The surface this nanobody covers is a stretch of β-strands and neighbouring loops, where hydrophobic side chains lie among charged ones. It belongs to a cyanobacterial protein, the cytotoxic translational repressor of a toxin-antitoxin stability system. All the structures and binding effects described here are computed, and none is measured.

The target's sequence is: MVNETKESQSIGLDLRYTRSFLVDLRDLEFSDQERIFALIFQKYRRIEHIYDLPGLVKLDAEGTLYRCTLDKYTIGLELKGNIIKFWRVLPTPVI

The starting nanobody's sequence is: EVQLVESGGGVVQPGGSLRLSCVASRIIIKYLPMAWYRQTPGNQRDWLATITDVGTTNYADSVKGRFTVSRDNAKNTVYLQMNSLRPEDTALYYCRDQFFGYWGQGTLVTVSS

The two are predicted to dock like this:
């Protein structure tokens, strides 16, 4: 699944969803899938800055790798130029 | 770029112990689930253990009670303590960042009978 038409309409950041991310989504519990789908593809379908994502944590000095927290899930992100790739979505570990 | 470097492999007698280390660079592992895998020739890599970012651990049945995964976030390092080693533990051991999927180069463990 490619978001190429979204690029032509967005100013700033271009969101891409990798196959590994889509596989993670499909593997979630069905009720969680619907909730996460609404968060990722509706609420956060367009962002101006990577820090618009909640619970954002920078993972490298260059500012290329990040994680954020949406609801009960942790999402792995890669930022290069104006492109944000969503790499993973995994349940937040229960403490 | 991101590197995971395993060390601590070697030759050991059955019943012996080894401690493997995985030092990460250019990525902060404090916020990442990390795992150990091993591979024998001609086979897929087998998952052994995972340690989450909050310290929760999980193990494959084949190594429960003998192997312990741990982390030292200040050193950006993950460890695998291997006890009661058996000849079937002979393999190339890898660490992996479970979030982005980076792999180390592997460190060889040989348990000679």
């Amino acid at each position: 699944m490619v978001n190429e038409t979204k690029e032509s309409q967005s100013i700033g950041l271009d969101l891409r969803y990798t196959r590994s991310f889509l596989v993670d989504l499909r593997d979630l519990e069905f009720s969680d899938q619907e909730r996460i789908f609404a968060l990722i593809f509706q609420k956060y379908r367009r962002i101006e800055h990577i820090y618009d994502l909640p619970g954002l944590v920078k993972l490298d000095a260059e500012g290329t790798l990040y994680r954020c927290t949406l609801d009960k899930y942790t999402i792995g992100l890669e930022l290069k130029g104006n492109i944000i790739k969503f790499w993973r979505v995994l349940p937040t570990p229960v403490i | 770029e991101v590197q995971l470097v395993e060390s601590g492999g070697g030759v050991v007698q059955p019943g012996g112990s080894l401690r493997l280390s995985c030092v990460a660079s250019r990525i902060i592992i404090k916020y990442l689930p990390m795992a150990w895998y091993r591979q024998t020739p001609g086979n897929q890599r087998d998952w052994l253990a995972t340690i989450t970012d909050v310290g929760t651990t999980n193990y494959a049945d084949s190594v429960k009670g003998r192997f312990t995964v741990s982390r030292d976030n200040a050193k950006n390092t993950v460890y695998l303590q291997m006890n009661s080693l058996r000849p079937e533990d002979t393999a190339l051991y890898y660490c992996r960042d479970q979030f982005f999927g980076y792999w180390g180069q592997g460190t060889l463990v040989t348990v000679s009978s």

Residues are numbered sequentially along each chain, without an antibody numbering scheme. The nanobody, or binder, meets the target through its loops CDR1, CDR2 and CDR3. Each design mutates the running best and is compared with it, beginning with the starting sequence.

Is predicted binding better after D53L, or not? It is far worse. In CDR2, the binder's D53 forms a salt bridge with the target's R67, and with leucine there the model finds no reliable way to seat the binder. Leucine cannot balance arginine's positive charge, so the pairing probably helps anchor the complex. D53 stays.

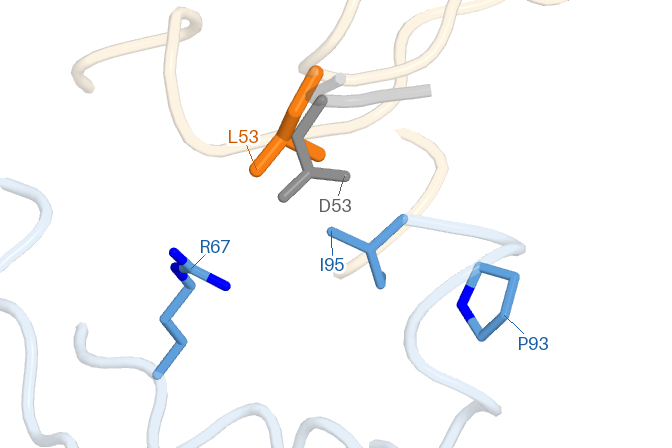
D53L beside the target's R67, P93 and I95, with the old side chain in gray, the new one in orange and target residues in blue. The close-ups each come from a single predicted structure, whose polar contacts are dashed; the description keeps to bonds found in a majority of the models.

Which is expected to bind more tightly, the G101E variant or the running best? The variant. Glycine at this CDR3 position makes no lasting contact, whereas glutamate forms a salt bridge with the target's R88, hydrogen-bonds to its S20 and lies against its W87. The binder's V54 also settles onto the target's P93. A carboxylate seems well suited to a spot offering both a positive charge and a hydroxyl. G101E is carried forward.

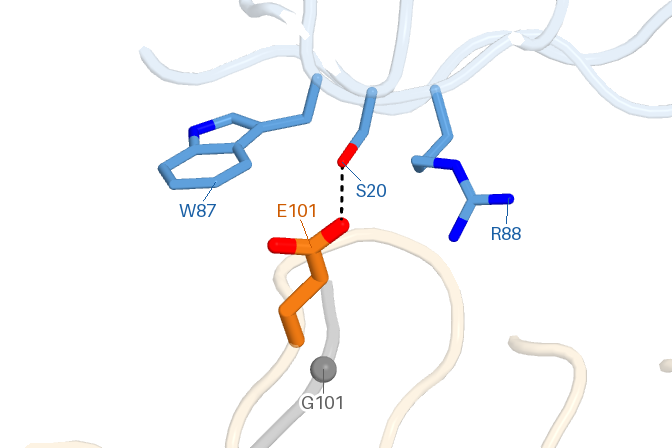
G101E with the target's S20, W87 and R88.

In which direction does T52S push predicted binding? Nowhere much. The binder's T52, in CDR2, rests on the target's P93, and serine, a methyl group smaller, only grazes it. That contact apparently contributes little, and the running best stands.

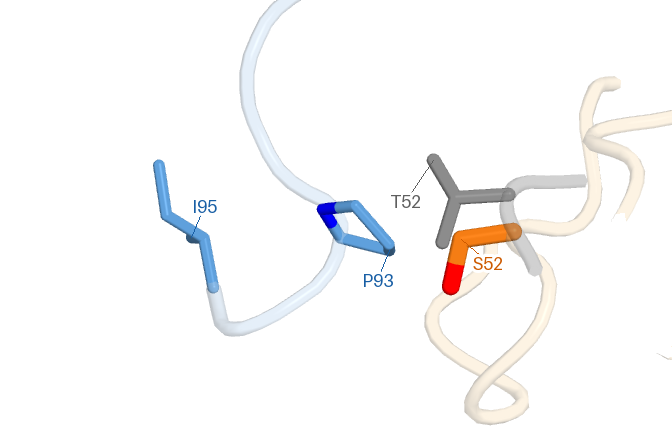
T52S near the target's P93 and I95.

Does I27M enhance binding in the model? No, it is essentially unaltered. Methionine at this CDR1 position leans on the target's L65 just as isoleucine does, so either hydrophobic shape seems to serve. The mutation is not kept.

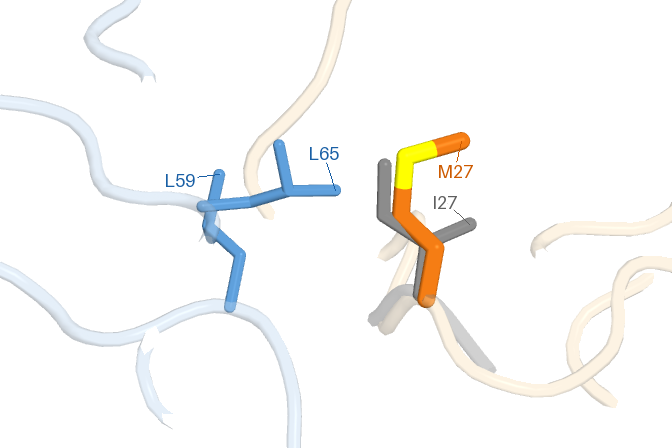
I27M with the target's L59 and L65.

Is R26H likely to harm binding? No, it is predicted to be neutral. The binder's R26, in CDR1, gives up a salt bridge with the target's E62, and histidine merely brushes the target's D60. Charge pairs exposed to water often add little, which may be the case here. The running best keeps R26.

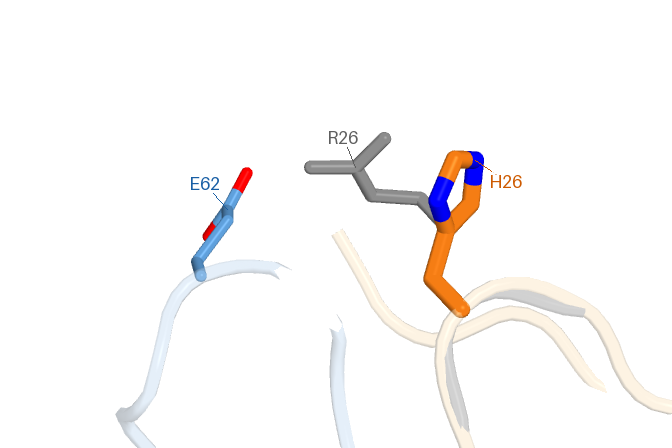
R26H near the target's E62.

Is computed binding better after T52A and F100W together? No, it is worse. In CDR3, tryptophan meets the same target residues as phenylalanine: L59, L65, G76, L77 and W87. In CDR2, alanine leaves the target's P93 and hardly reaches V94 and I95. The binder's P33 and F99 gain the target's V94, but its V54 loses P93, F99 loses R67 and E101 loses W87. The bulkier ring may shift the binder, though either mutation could be responsible. Both are dropped.

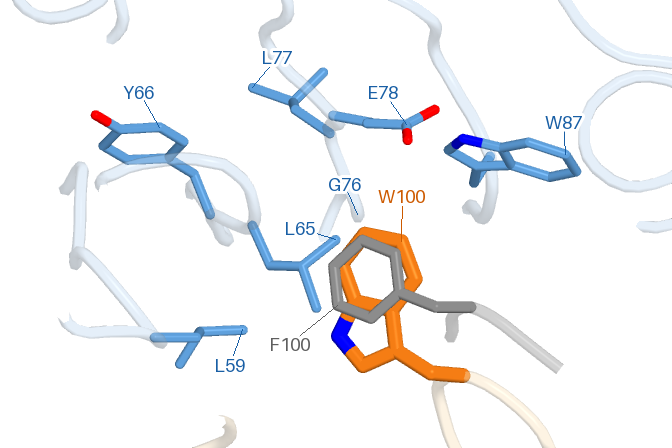
F100W among the target's L59, L65, G76, L77 and W87.

Between the R26S variant and the running best, which does the model favor? Neither; they look equivalent. Like histidine, serine forfeits the salt bridge to the target's E62 and just skims D60, further suggesting that this bridge is dispensable. R26S is set aside.

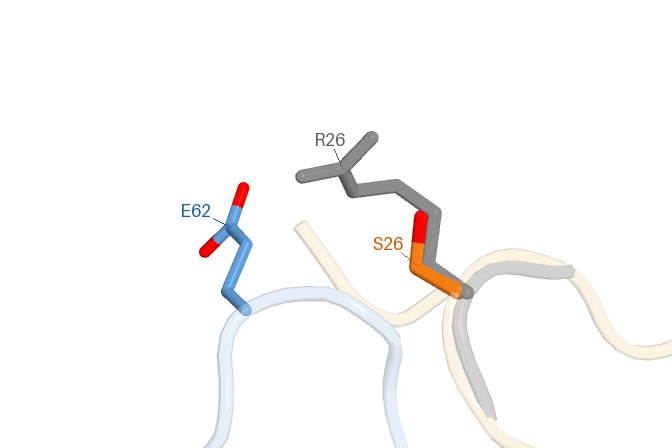
R26S near the target's E62.

Which way does Y31L move computed binding? It stays put. The binder's Y31, in CDR1, lies against the target's V57, L59 and R67 and makes a backbone hydrogen bond to R67. Leucine keeps all of this except the packing on R67. Meanwhile the binder's T52 trades the target's P93 for V94, which the binder's P33 also reaches. An aromatic ring appears optional here, but with no gain, Y31 remains.

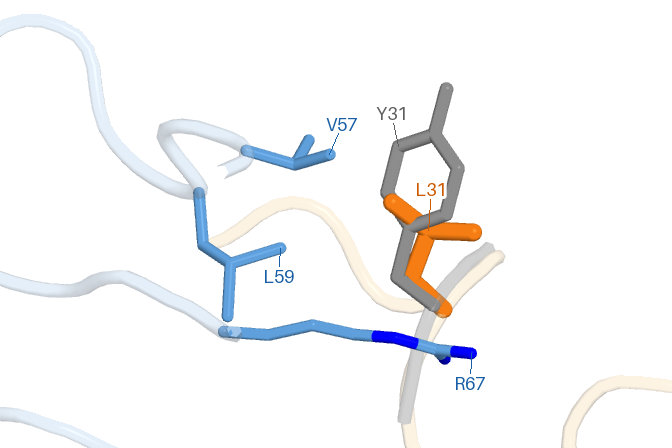
Y31L with the target's V57, L59 and R67.

Does Y31I enhance predicted binding? No, it reduces it. Isoleucine retains tyrosine's packing on the target's V57, L59 and R67 and the backbone hydrogen bond, so the contacts do not explain the loss. Since leucine is tolerated, isoleucine's branching next to the backbone may suit this loop poorly. Y31I is discarded.

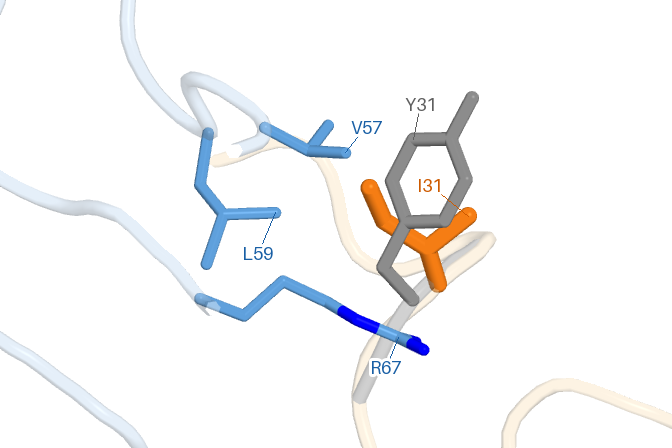
Y31I with the target's V57, L59 and R67.

Is I27L expected to be harmful to binding? No, it looks neutral. Leucine sits more loosely than isoleucine, only just reaching the target's L59 and L65, and the binder's R26 loses its salt bridge to the target's E62. Neither contact seems critical. The running best is unchanged.

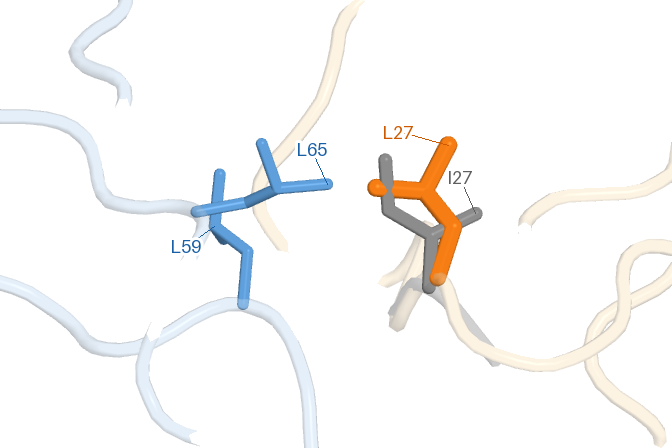
I27L with the target's L59 and L65.

Is binding better after T52S and F99L together, or not? Better, the model predicts. In CDR3, the binder's F99 spreads over the target's R67, T74, I75, G76, R88 and L90, while the smaller leucine keeps to T74, G76 and L90. Serine 52 holds the contact with the target's P93, and the binder's E101 shifts its packing from the target's W87 to R88. Because T52S alone is neutral, F99L is the likelier cause, perhaps by fitting the strand surface more comfortably despite touching less of it. Both are carried forward.

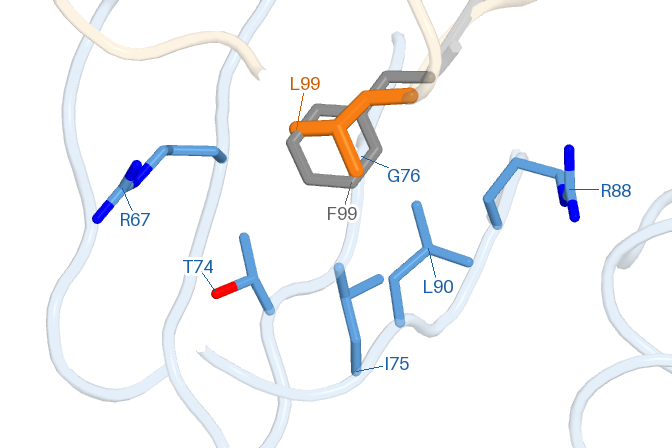
F99L with the target's R67, T74, I75, G76, R88 and L90.

Which should bind more tightly in the model, the I28L variant or the running best? They come out alike. Both side chains at this CDR1 position rest on the target's L59, and both versions share a hydrogen bond with it from backbone to backbone. Such a bond needs no particular side chain, which may explain the tolerance. I28 stays.

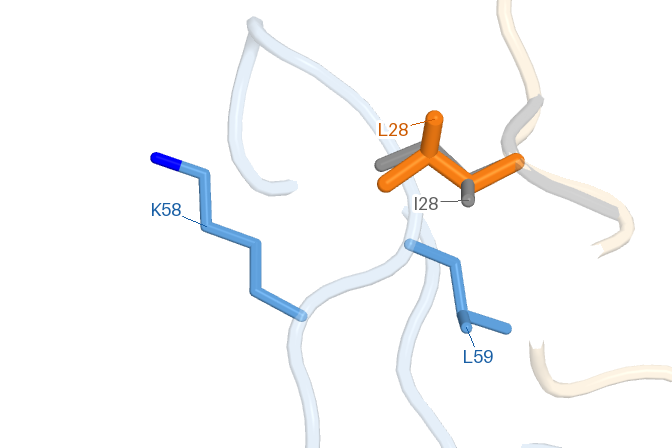
I28L with the target's K58 and L59.

In which direction do Y31L and L32F together push predicted binding? Downward. In CDR1, phenylalanine 32 presses on the target's L59, which L32 scarcely reaches. Leucine 31 keeps L59 and the backbone hydrogen bond to the target's R67, but loses the packing on V57 and R67. Y31L alone is neutral in an earlier design, so suspicion falls on L32F or the combination, possibly through crowding. Neither is kept.

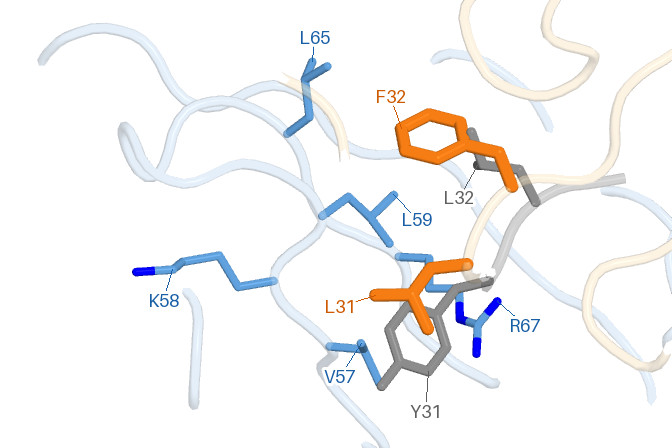
Y31L and L32F with the target's V57, L59 and R67.

Does R26S, made on the current running best, enhance computed binding? No, it is unaltered. By now the binder's R26 only grazes the target's D60 and E62, and serine has similarly faint contact with L59 and D60. There seems little to lose here, and the mutation is not adopted.

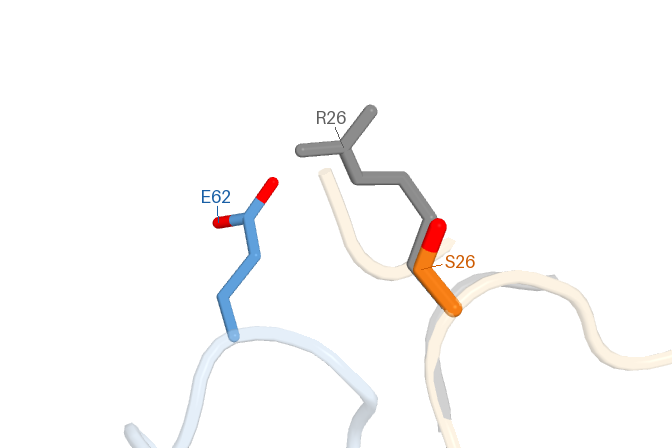
R26S on the current running best, near the target's E62.

Is V54I likely to harm binding? No, the prediction is neutral. In CDR2, the larger isoleucine makes proper contact with the target's P93, which valine only skims in the running best. The binder's S52 loses P93, however, while its L99 gains the target's R67. These exchanges may simply cancel, and V54 remains.

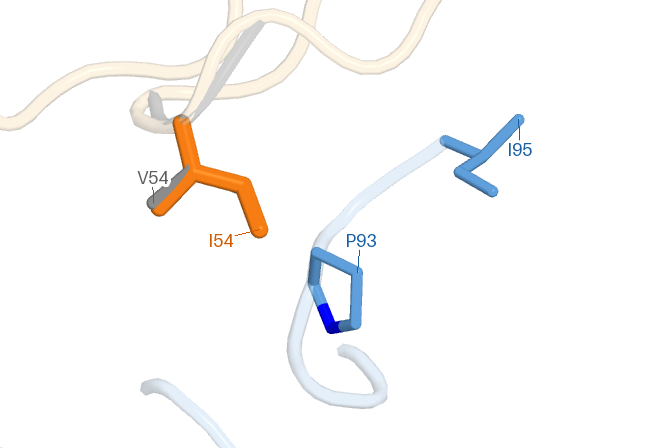
V54I with the target's P93 and I95.

Is modelled binding better after E101Y? No, it is worse. Tyrosine lies against the target's S20 and R88, but lacks glutamate's hydrogen bond to S20 and salt bridge to R88. As glycine also does less well than glutamate, the benefit at this CDR3 position probably comes from charge and hydrogen bonding more than from filling space. E101 is retained.

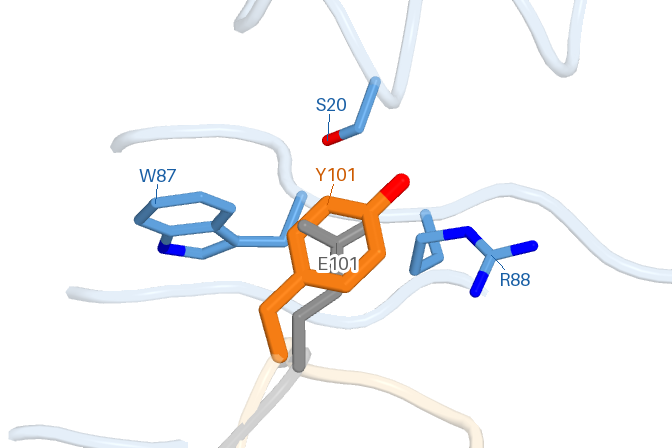
E101Y with the target's S20, W87 and R88.

Of the Q98E variant and the running best, which is predicted to bind more tightly? The variant. The binder's Q98, in CDR3, has drifted to faint contact with the target's R88 and L90. With glutamate, a backbone hydrogen bond to R88, present in the starting design, returns, and the binder's L99 gains the target's I75. No new salt bridge appears, but a negative charge may be welcome near R88 and help settle the loop. Q98E is carried forward.

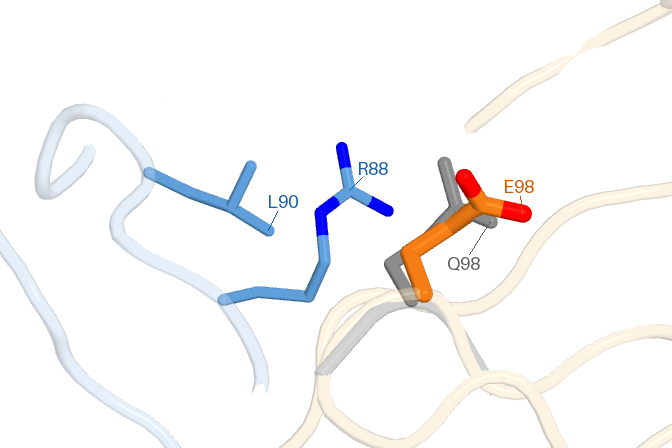
Q98E with the target's R88 and L90.

Where do Y31F and L32S together take predicted binding? Downward. Phenylalanine 31 still covers the target's V57, L59 and R67, but the backbone hydrogen bond to R67 disappears. Serine 32, like leucine, hardly meets L59. The lost bond may matter, or L32 may support CDR1 from within; the two mutations cannot be separated here. Both are dropped.

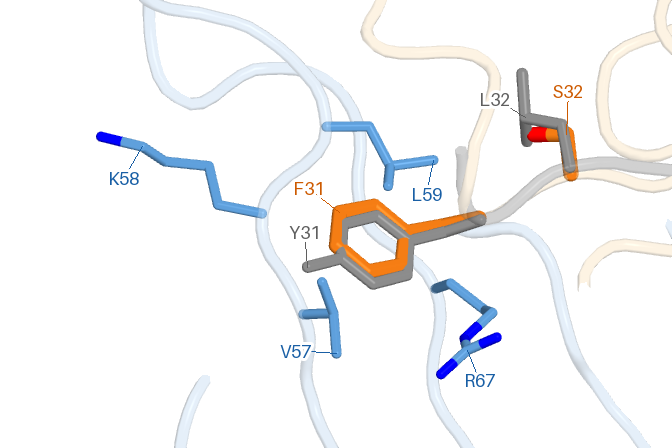
Y31F and L32S with the target's V57, L59 and R67.

The best design overall carries T52S, Q98E, F99L and G101E. It is predicted to bind far better than the starting nanobody, and its interface is modelled with confidence.

Its sequence is: EVQLVESGGGVVQPGGSLRLSCVASRIIIKYLPMAWYRQTPGNQRDWLATISDVGTTNYADSVKGRFTVSRDNAKNTVYLQMNSLRPEDTALYYCRDELFEYWGQGTLVTVSS

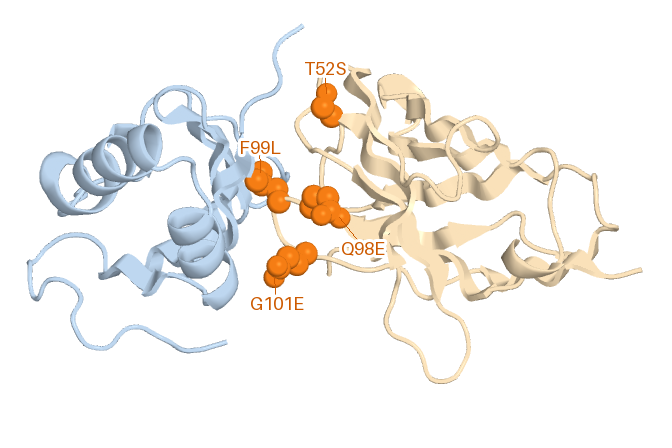
The final complex, with the target in pale blue, the binder in pale orange and the side chains that differ from the start as orange spheres.

What does this target want from a binder? The predictions favor acidic side chains around its arginines: the binder's D53 paired with R67, E101 reaching R88 and S20, and E98 close to R88. The binder's R96 also lies near R88, a like-charge pairing whose effect is untested.

Alongside these charges, the predictions favor hydrophobic side chains of moderate size. The binder's L99 covers the target's T74, I75, G76 and L90, and its F100 sits among L59, L65, G76, L77 and W87. In CDR1, position 28 takes isoleucine or leucine against the target's L59, and position 31 takes tyrosine or leucine, each with a backbone hydrogen bond to the target. Binder positions 26, 27 and 54 tolerate the substitutions tried, and 52 accepts threonine or serine.

The predictions argue most strongly against leucine in place of D53, and also against tyrosine at 101 and isoleucine at 31. They disfavor T52A with F100W, and the paired changes at 31 and 32, without settling which partner is at fault. On this surface, well-placed charge and comfortable fit appear to count for more than added bulk.